A phenylalanine on a strand, flanked by helices and a glycine-containing loop, marked the binding site on thymidylate kinase from Actinomycetes. The binder was a 92-residue miniprotein. Nothing was measured at the bench: all structures were modelled, and each effect was judged from the predicted interface.

Target sequence: MNAATPYPGFFISFEGGDYTGKSTQVKLLMQALVARGAAAIATFEPGGTSLGQRLRREVMHGEDLDPHTEALLYAADRAWHAHTIIKPHLQAGEVVVSDRYLDSSLAYQGIGRGLGLEKIAEISRWATNNLLPDLTILLDGDPEVLASRRTERPDRMESAGLAFHQAVRQAFLQIAERDRQRIKVLDATRGVTEIHQQVLSLVSAAFAARTKMQAGQEQTESAWSLPDLGASEADTPAGDSLQTGLQQL

Starting binder: DEEEFDELFDKLSDGKKPEKLSDEEIDAIVKRFNEDPEADEKQFDMMLINILVNKKKFKRFAKKFTDELKKVLIEKYEEDGLDPQVEILKAA

The predicted pose of the binder on its target:
């Protein structure tokens, strides 16, 4: 469920397999948002909280877990992350940009470990009290092509690793087809600047759509407006409407 | 000591509290980064993202980075296209 009104802020997630450049695009989006005066915070899963760091260590470096335990640990990380980081910033009217969220569990545990897409979706909705991103940007590309982008290193893709990454890629694409309104797919094999411009276009469109929906329902909630990111040069942001406590770091 | 770092990590993540980091807190965070510039990149990357987008705050941190950490971050941020942050690191 993607309700238009539960939070004044805006929740964006980046998804995709390894080597797709999610972290790079998060950095660039954050720079653009802050340059335009938006109150915004970047975060990630698993491990976006100190508790989450401990859970991340167990799931990634601990014992070889059965798929059910693994899925529950990811859900626990997400629950605490949503409760302590994501929801409070959304309530404060901020833009939250997360590197991975529930769609990662759908891809890796639901499809990849064979636990079932619907079951993992149900667990994630329960764990987070139905919190979904307003926009999810899926960076998609052939893992072999993406791994070879490093200029000074040969392709290090192993056969078993390549097959896994291809399966994860297909899982994400399947998930995106189920929710084309929330999940937008970008070609991660393009240049970093080109992808960033496409991200800005998607985010701007999503901000505009939220604004139209709010105007159609009522004007009393327009105490804070999402920034206009534009497709061209950076515009001077409307500073007064974007003052937040986040700028006091 | 681990509990102290967790508190600083959570403080950087909590935008609801408009708190300034003291020089002592910046020193503690930077010390952790300097001791292992290639450790858990995800955690460090995300902590730094929320700082690096504020050029004034990033300059305070960059002045305290070792040459080794600066090399790692310059290479990473050049690849990302974060030219202003690269210039800050080179000047520090």
């Amino acid at each position: 469920m993607n309700a238009a009104t539960p939070y004044p802020g805006f929740f964006i997630s980046f998804e995709g397999g390894d080597y797709t450049g999610k972290s790079t695009q998060v950095k660039l989006l954050m720079q653009a948002l802050v340059a335009r005066g938006a109150a915004a915070i970047a975060t990630f899963e698993p491990g976006g909280t100190s508790l989450g760091q401990r859970l991340r260590r167990e799931v990634m470096h601990g014992e070889d877990l059965d798929p059910h335990t693994e899925a529950l640990l990811y859900a626990a990380d997400r629950a605490w992350h949503a409760h302590t980081i994501i929801k409070p910033h959304l309530q404060a009217g901020e833009v939250v940009v997360s590197d991975r969220y529930l769609d990662s569990s759908l891809a890796y545990q639901g499809i990849g470990r064979g636990l079932g897409l619907e079951k993992i979706a149900e667990i994630s909705r329960w764990a987070t009290n139905n919190l979904l991103p307003d926009l999810t940007i899926l960076l998609d590309g052939d893992p072999e092509v993406l791994a070879s982008r490093r200029t000074e290193r040969p392709d290090r893709m192993e056969s078993a690793g390549l097959a896994f990454h291809q399966a994860v890629r297909q899982a994400f694409l399947q998930i995106a087809e189920r929710d084309r309104q929330r999940i937008k797919v970008l070609d991660a094999t393009r240049g970093v600047t080109e992808i960033h411009q496409q991200v800005l276009s998607l985010v701007s469109a999503a901000f505009a759509a939220r604004t139209k929906m709010q105007a159609g329902q009522e004007q009393t909630e327009s105490a804070w407006s999402l920034p206009d990111l534009g497709a061209s040069e950076a515009d001077t942001p409307a500073g007064d409407s974007l003052q937040t406590g986040l700028q006091q770091l | 000591d681990e509990e102290e770092f967790d508190e600083l990590f959570d403080k950087l993540s909590d935008g609801k509290k408009p708190e300034k980091l003291s020089d002592e807190e910046i020193d503690a965070i930077v010390k952790r980064f300097n001791e292992d510039p290639e450790a858990d990149e995800k955690q460090f990357d995300m902590m730094l993202i929320n700082i690096l987008v504020n050029k004034k705050k990033f300059k305070r941190f960059a002045k305290k980075f070792t040459d080794e950490l600066k090399k790692v971050l310059i290479e990473k941020y050049e690849e990302d296209g974060l030219d202003p942050q690269v210039e800050i690191l080179k000047a520090a």

Initially, binder helix 1 lay along target residues Gly48 to Arg54, while helix 3 reached from target Phe44 toward Lys27 and Val34. Each mutant was compared with the parent sequence, the best design up to that point.

## E7K/K42E

E7K/K42E gave a predicted gain and became the parent sequence. Binder Lys42 had packed against target Phe44, Arg56 and Asp99, forming a salt bridge with Asp99. Glu42 made no lasting contact, nor did either residue at position 7. Removing a lysine from beside target Arg56 may have relieved repulsion, but the changes were not separated.

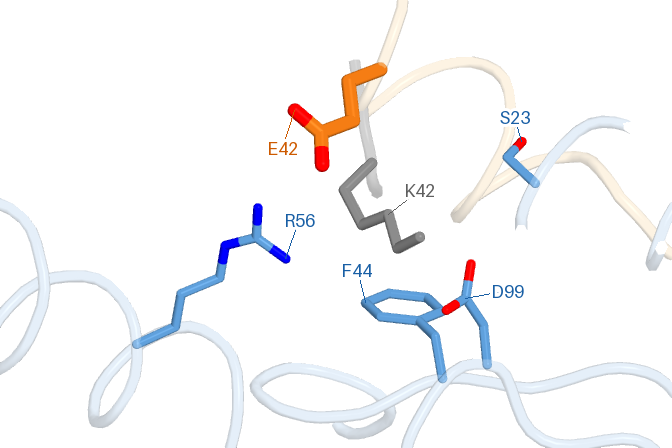
K42E near target Ser23, Phe44, Arg56 and Asp99, with the old side chain gray, the new one orange and target residues blue. The close-ups each come from a single predicted structure, whose polar contacts are dashed; the text follows the consensus of the predictions, so the two can differ.

## S13H/L82G

S13H/L82G ranked lower. Binder His13 rested on target Ile85, which serine had only grazed, while Gly82 gave up leucine's packing against target Lys27. The binder shifted, and its Asp6 lost a salt bridge to target Arg54. Added bulk at one position or lost packing at the other could have been responsible.

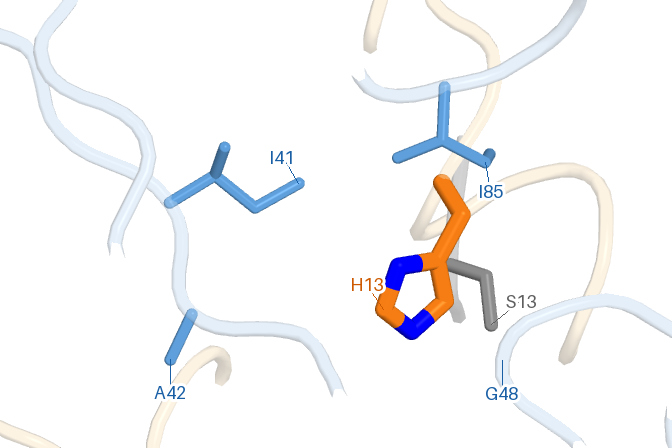
S13H with target Ile41, Ala42, Gly48 and Ile85.

## F9Q/D80M

F9Q/D80M left the ranking essentially unchanged. Binder Phe9 had covered target Phe44, Gly48, Thr49, Ser50 and Gln53; glutamine instead hydrogen-bonded to the Gly47 and Gly48 backbone. Binder Met80 packed against target Thr24 and Lys27, without aspartate's hydrogen bond and salt bridge. Polar and nonpolar contacts may have offset each other.

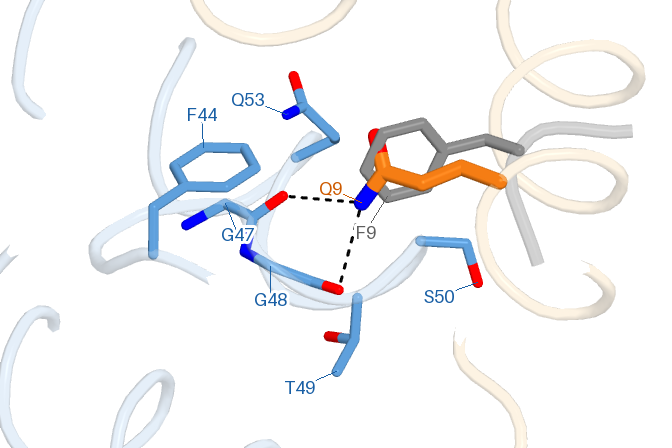
F9Q with target Phe44, Gly47 to Ser50, and Gln53.

## N50S/E79K

A predicted loss followed N50S/E79K. Binder Asn50 had packed on target Ile41 and Ala42 and hydrogen-bonded to the Ala42 backbone. Serine made no steady contact, probably being too short to reach the strand. Binder Lys79 only brushed target Val192, but a charge effect could not be excluded.

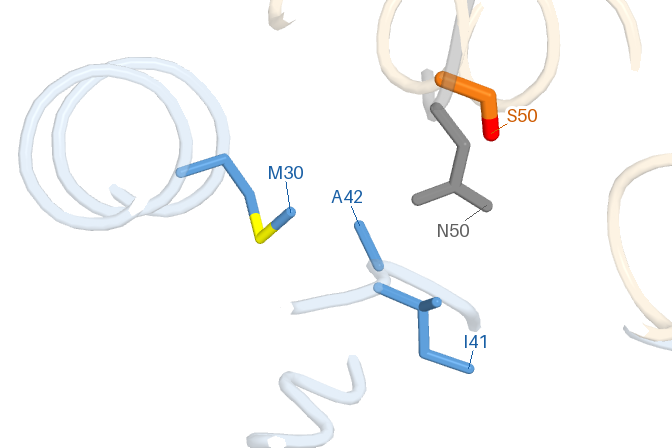
N50S with target Met30, Ile41 and Ala42.

## E2K/K76S

E2K/K76S ranked about level with the parent sequence. Serine removed the positive charge that binder Lys76 had held near target Lys27, while binder Lys2 came within grazing distance of target Gln53 and Arg57. The binder shifted and its Asp6 parted from target Arg54, perhaps cancelling any relief.

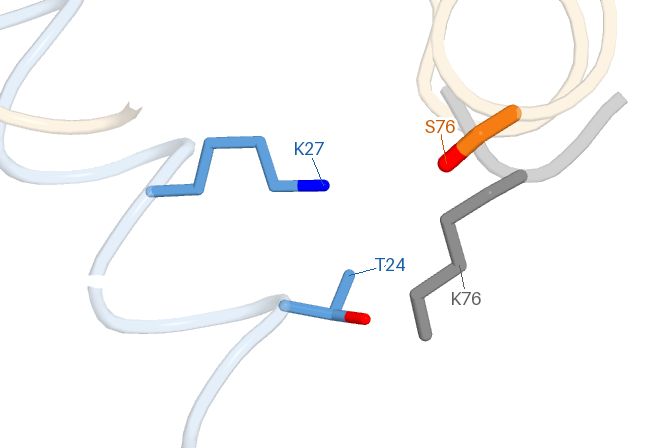
K76S with target Thr24 and Lys27.

## F9S/D10T

Neither a clear gain nor a loss was predicted for F9S/D10T. Binder Ser9 replaced broad aromatic packing with a hydrogen bond to target Gln53. Binder Thr10 kept aspartate's bond to the target Ser50 backbone but not the one to its side chain. This loop appeared to accept small polar partners.

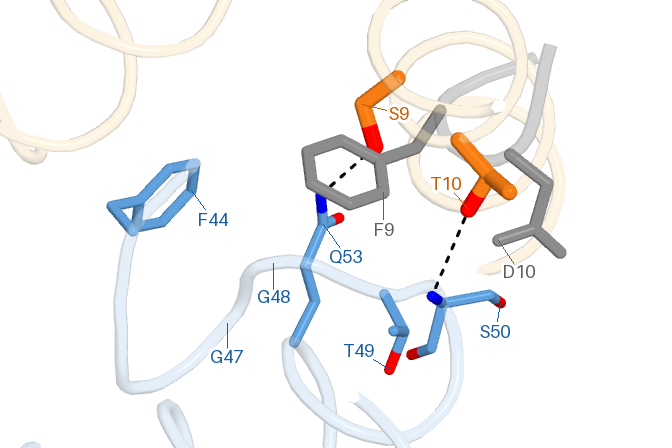
F9S/D10T with target Phe44, Gly47 to Ser50, and Gln53.

## E2D/L82W

E2D/L82W produced a predicted loss. Binder position 2 had no steady contact before or after. Binder Trp82 retained packing on target Lys27, bonded to its backbone and reached Gln31. However, binder Val53 and Gln85 both lost hold of target Gln31, suggesting that the large ring displaced its neighbours.

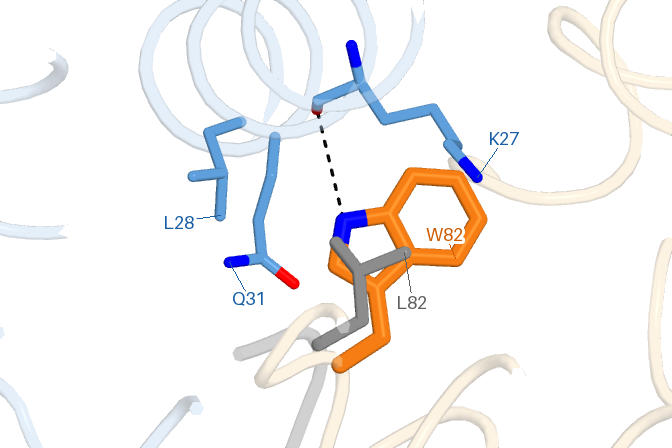
L82W with target Lys27, Leu28 and Gln31.

## E42K/L82W

E42K/L82W ranked far lower. Binder Lys42 recovered its salt bridge to target Asp99, and Trp82 again packed on target Lys27 and Gln31, while binder Asp80 lost its hydrogen bond to target Thr24. The drop exceeded that of E2D/L82W, suggesting that lysine suited position 42 poorly despite its salt bridge.

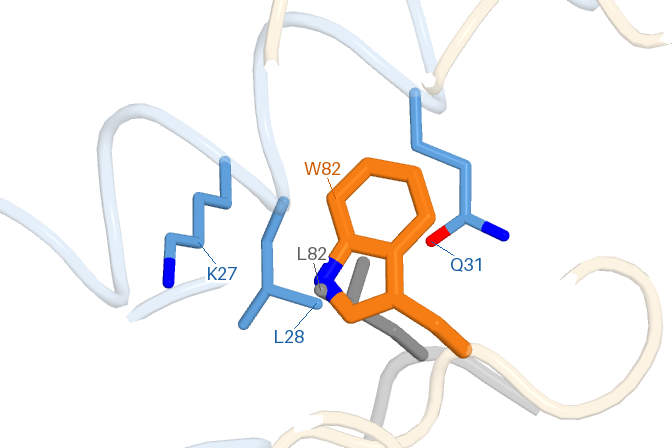
L82W in this mutant, with target Lys27, Leu28 and Gln31.

## I49D/D80Y

I49D/D80Y brought a large predicted loss, and the binder could not be placed reliably. Binder Ile49 had packed against target Val26, Lys27 and Ala42, a largely nonpolar surface where burying aspartate would probably be costly. Tyrosine also removed the charge with which binder Asp80 had paired with target Lys27. Since methionine had been tolerated there, charge removal alone seemed an insufficient explanation.

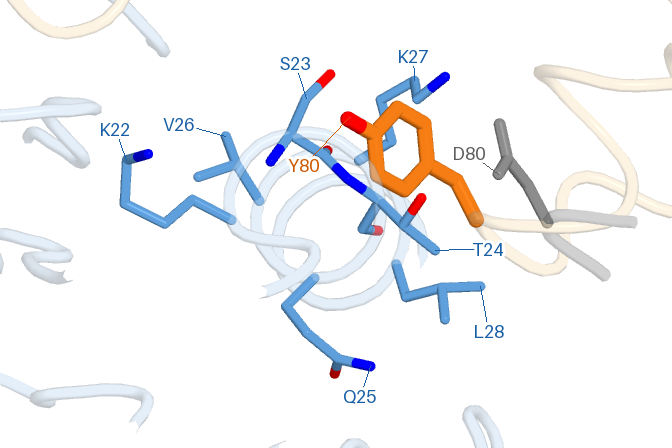
D80Y, overlaid on the parent pose, with target Lys22 to Leu28.

## S13N/L82I

The ranking fell sharply with S13N/L82I, which yielded no trustworthy binding geometry. Binder Ser13 had lightly touched target Ile41, Gly48, Ile85 and His89, and Leu82 had rested on target Lys27. Asparagine's size or isoleucine's branching may have fitted poorly, but the contacts did not explain so large an effect.

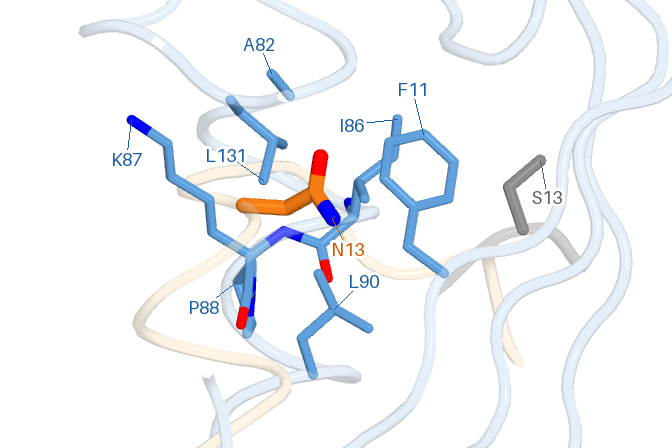
S13N, overlaid on the parent pose, with target Phe11, Ala82, Ile86, Lys87, Pro88, Leu90 and Leu131.

## F9L/M47Y

F9L/M47Y made no appreciable difference to the ranking. Binder Leu9 lost phenylalanine's packing along the target loop, and Tyr47 lost methionine's glancing contact with target Phe44. The aromatic ring at position 9 again appeared dispensable.

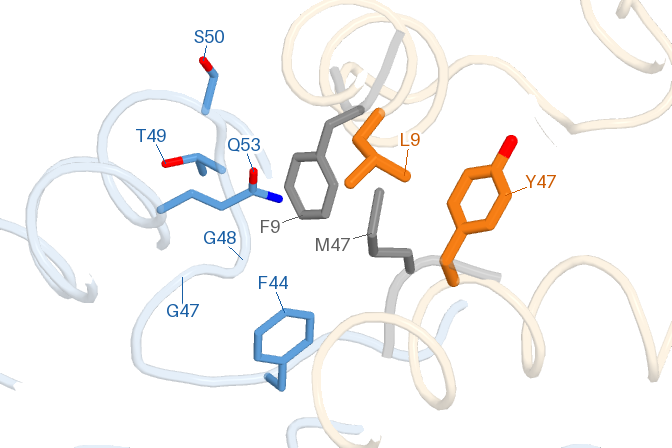
F9L/M47Y with target Phe44, Gly47 to Ser50, and Gln53.

## N54D/D83K

N54D/D83K ranked higher and became the new parent sequence. Neither binder position had a steady target contact before or after. Elsewhere, binder Asp6 gained a salt bridge to target Arg57, Met46 picked up target Val26 as Ile49 released it, and Lys76 no longer sat close to target Lys27. Any benefit was presumably indirect and could not be assigned to either change.

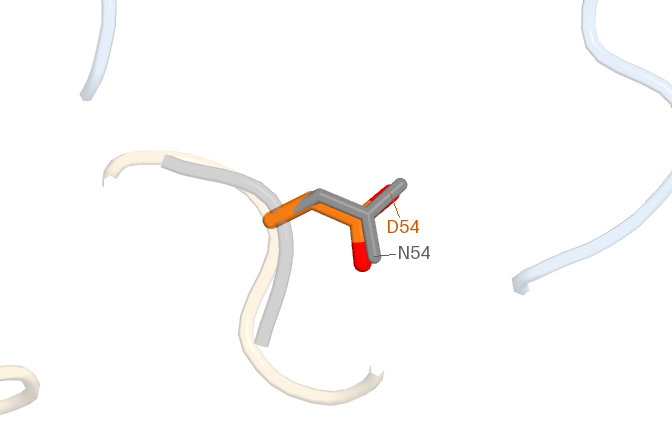
N54D, with no target residue near enough to draw.

## D45N/I49G

A large loss was predicted for D45N/I49G, with the binder's placement left uncertain. Binder Asp45 had formed a salt bridge with target Lys27, and Ile49 had packed on Lys27 and Ala42. The changes removed both the charge and the nonpolar side chain facing that lysine, and glycine may also have destabilized helix 3.

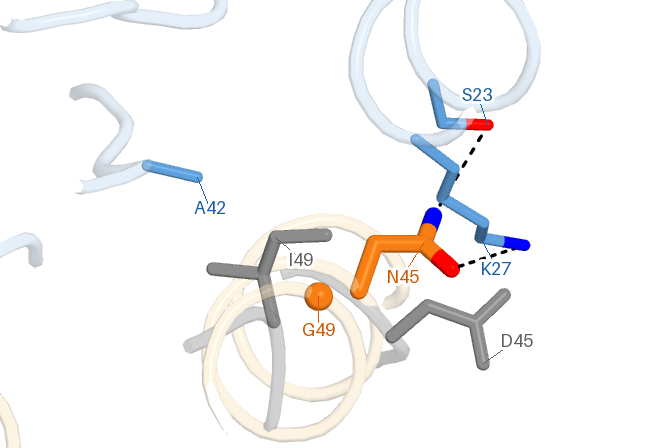
D45N/I49G with target Ser23, Lys27 and Ala42.

## F9V/E79K

F9V/E79K ranked below the parent sequence. Binder Val9 packed on target Thr49, Ser50 and Gln53 but lacked phenylalanine's reach to Phe44 and Gly48. Position 79 only skimmed target Val192 either way. Because other replacements of Phe9 had been tolerated, valine's poor helix propensity or the charge reversal seemed likelier causes than lost packing.

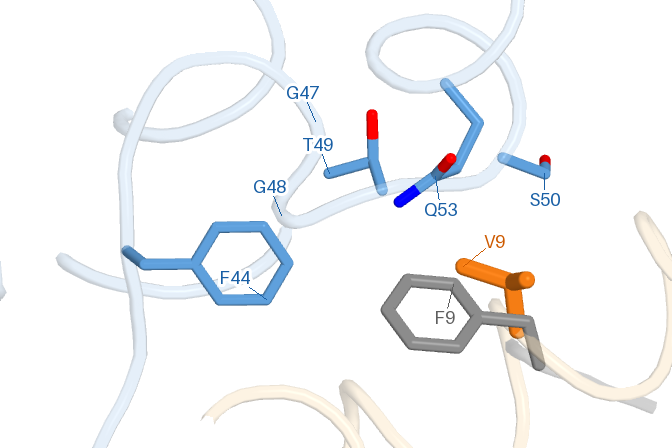
F9V with target Phe44, Gly47 to Ser50, and Gln53.

## F9V/E19K

F9V/E19K led to a steep predicted loss. This time binder Val9 held no steady contact, and position 19 had none before or after. Binder Asp6 lost target Arg54, and Lys16 lost target His89. Helix 1 and the following loop apparently loosened, though the contacts did not reveal which change caused this.

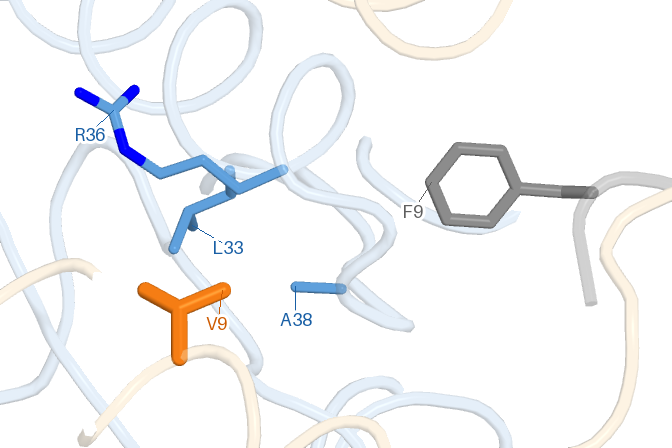
F9V, with the parent binder overlaid on the new pose, and target Leu33, Arg36 and Ala38.

## M46Q/E79K

M46Q/E79K ranked much lower and gave no dependable model of the complex. Binder Met46 had nestled among target Ser23, Val26, Phe44 and Asp99, where a polar amide would probably replace its thioether poorly. Position 79 had been peripheral, although every mutant carrying E79K showed a predicted loss.

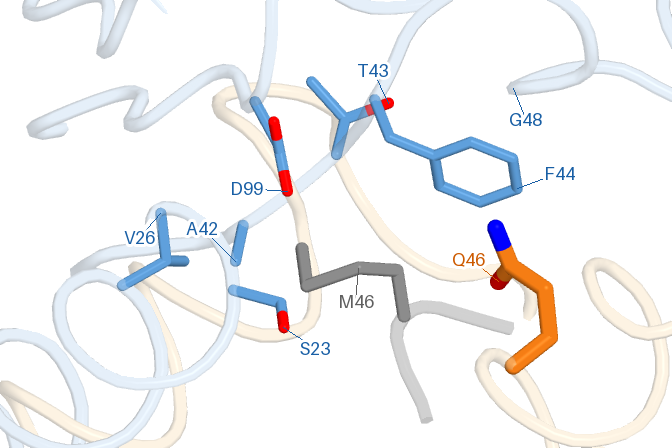
M46Q, overlaid on the parent pose, with target Ser23, Val26, Ala42, Thr43, Phe44, Gly48 and Asp99.

## Final design and target preferences

The best design carried E7K/K42E/N54D/D83K. It ranked far higher than the starting binder, and its interface was predicted with confidence.

Final binder: DEEEFDKLFDKLSDGKKPEKLSDEEIDAIVKRFNEDPEADEEQFDMMLINILVDKKKFKRFAKKFTDELKKVLIEKYEEDGLKPQVEILKAA

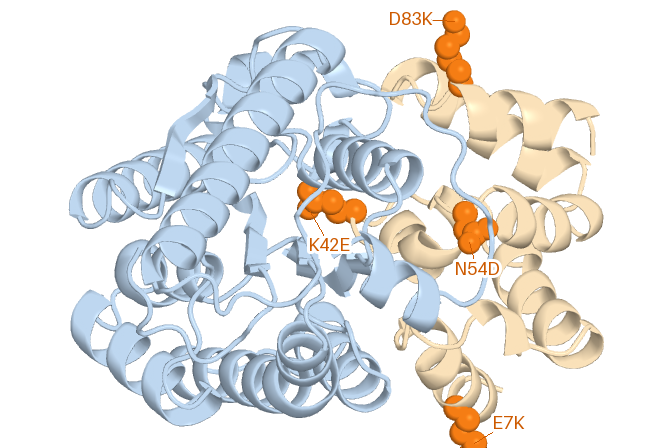
The final complex, with the target pale blue, the binder pale orange and side chains differing from the start as orange spheres.

The predictions favored an interface centered on binder helix 3, although paired changes left individual contributions uncertain. Nonpolar Met46 and Ile49 covered the target surface spanning Val26, Lys27, Ala42 and Phe44, and Asn50 supplied an amide for the Ala42 backbone. Target Lys27 was met by binder Asp45 and Asp80 for charge and Leu82 for packing, with methionine tolerated at 80.

Glutamate was preferred to lysine at binder position 42; in the final model it paired with target Lys22 despite nearby Asp18 and Asp99. Acidic binder Glu2 and Asp6 complemented target Arg54 and Arg57, while position 9 accepted phenylalanine, glutamine, serine or leucine.

The predictions argued against polar or truncated side chains at binder positions 46 and 49, shortening Asn50, and replacing Leu82. Larger residues at 13, valine at 9 and lysine at 19 or 79 likewise appeared only in lower-ranking mutants.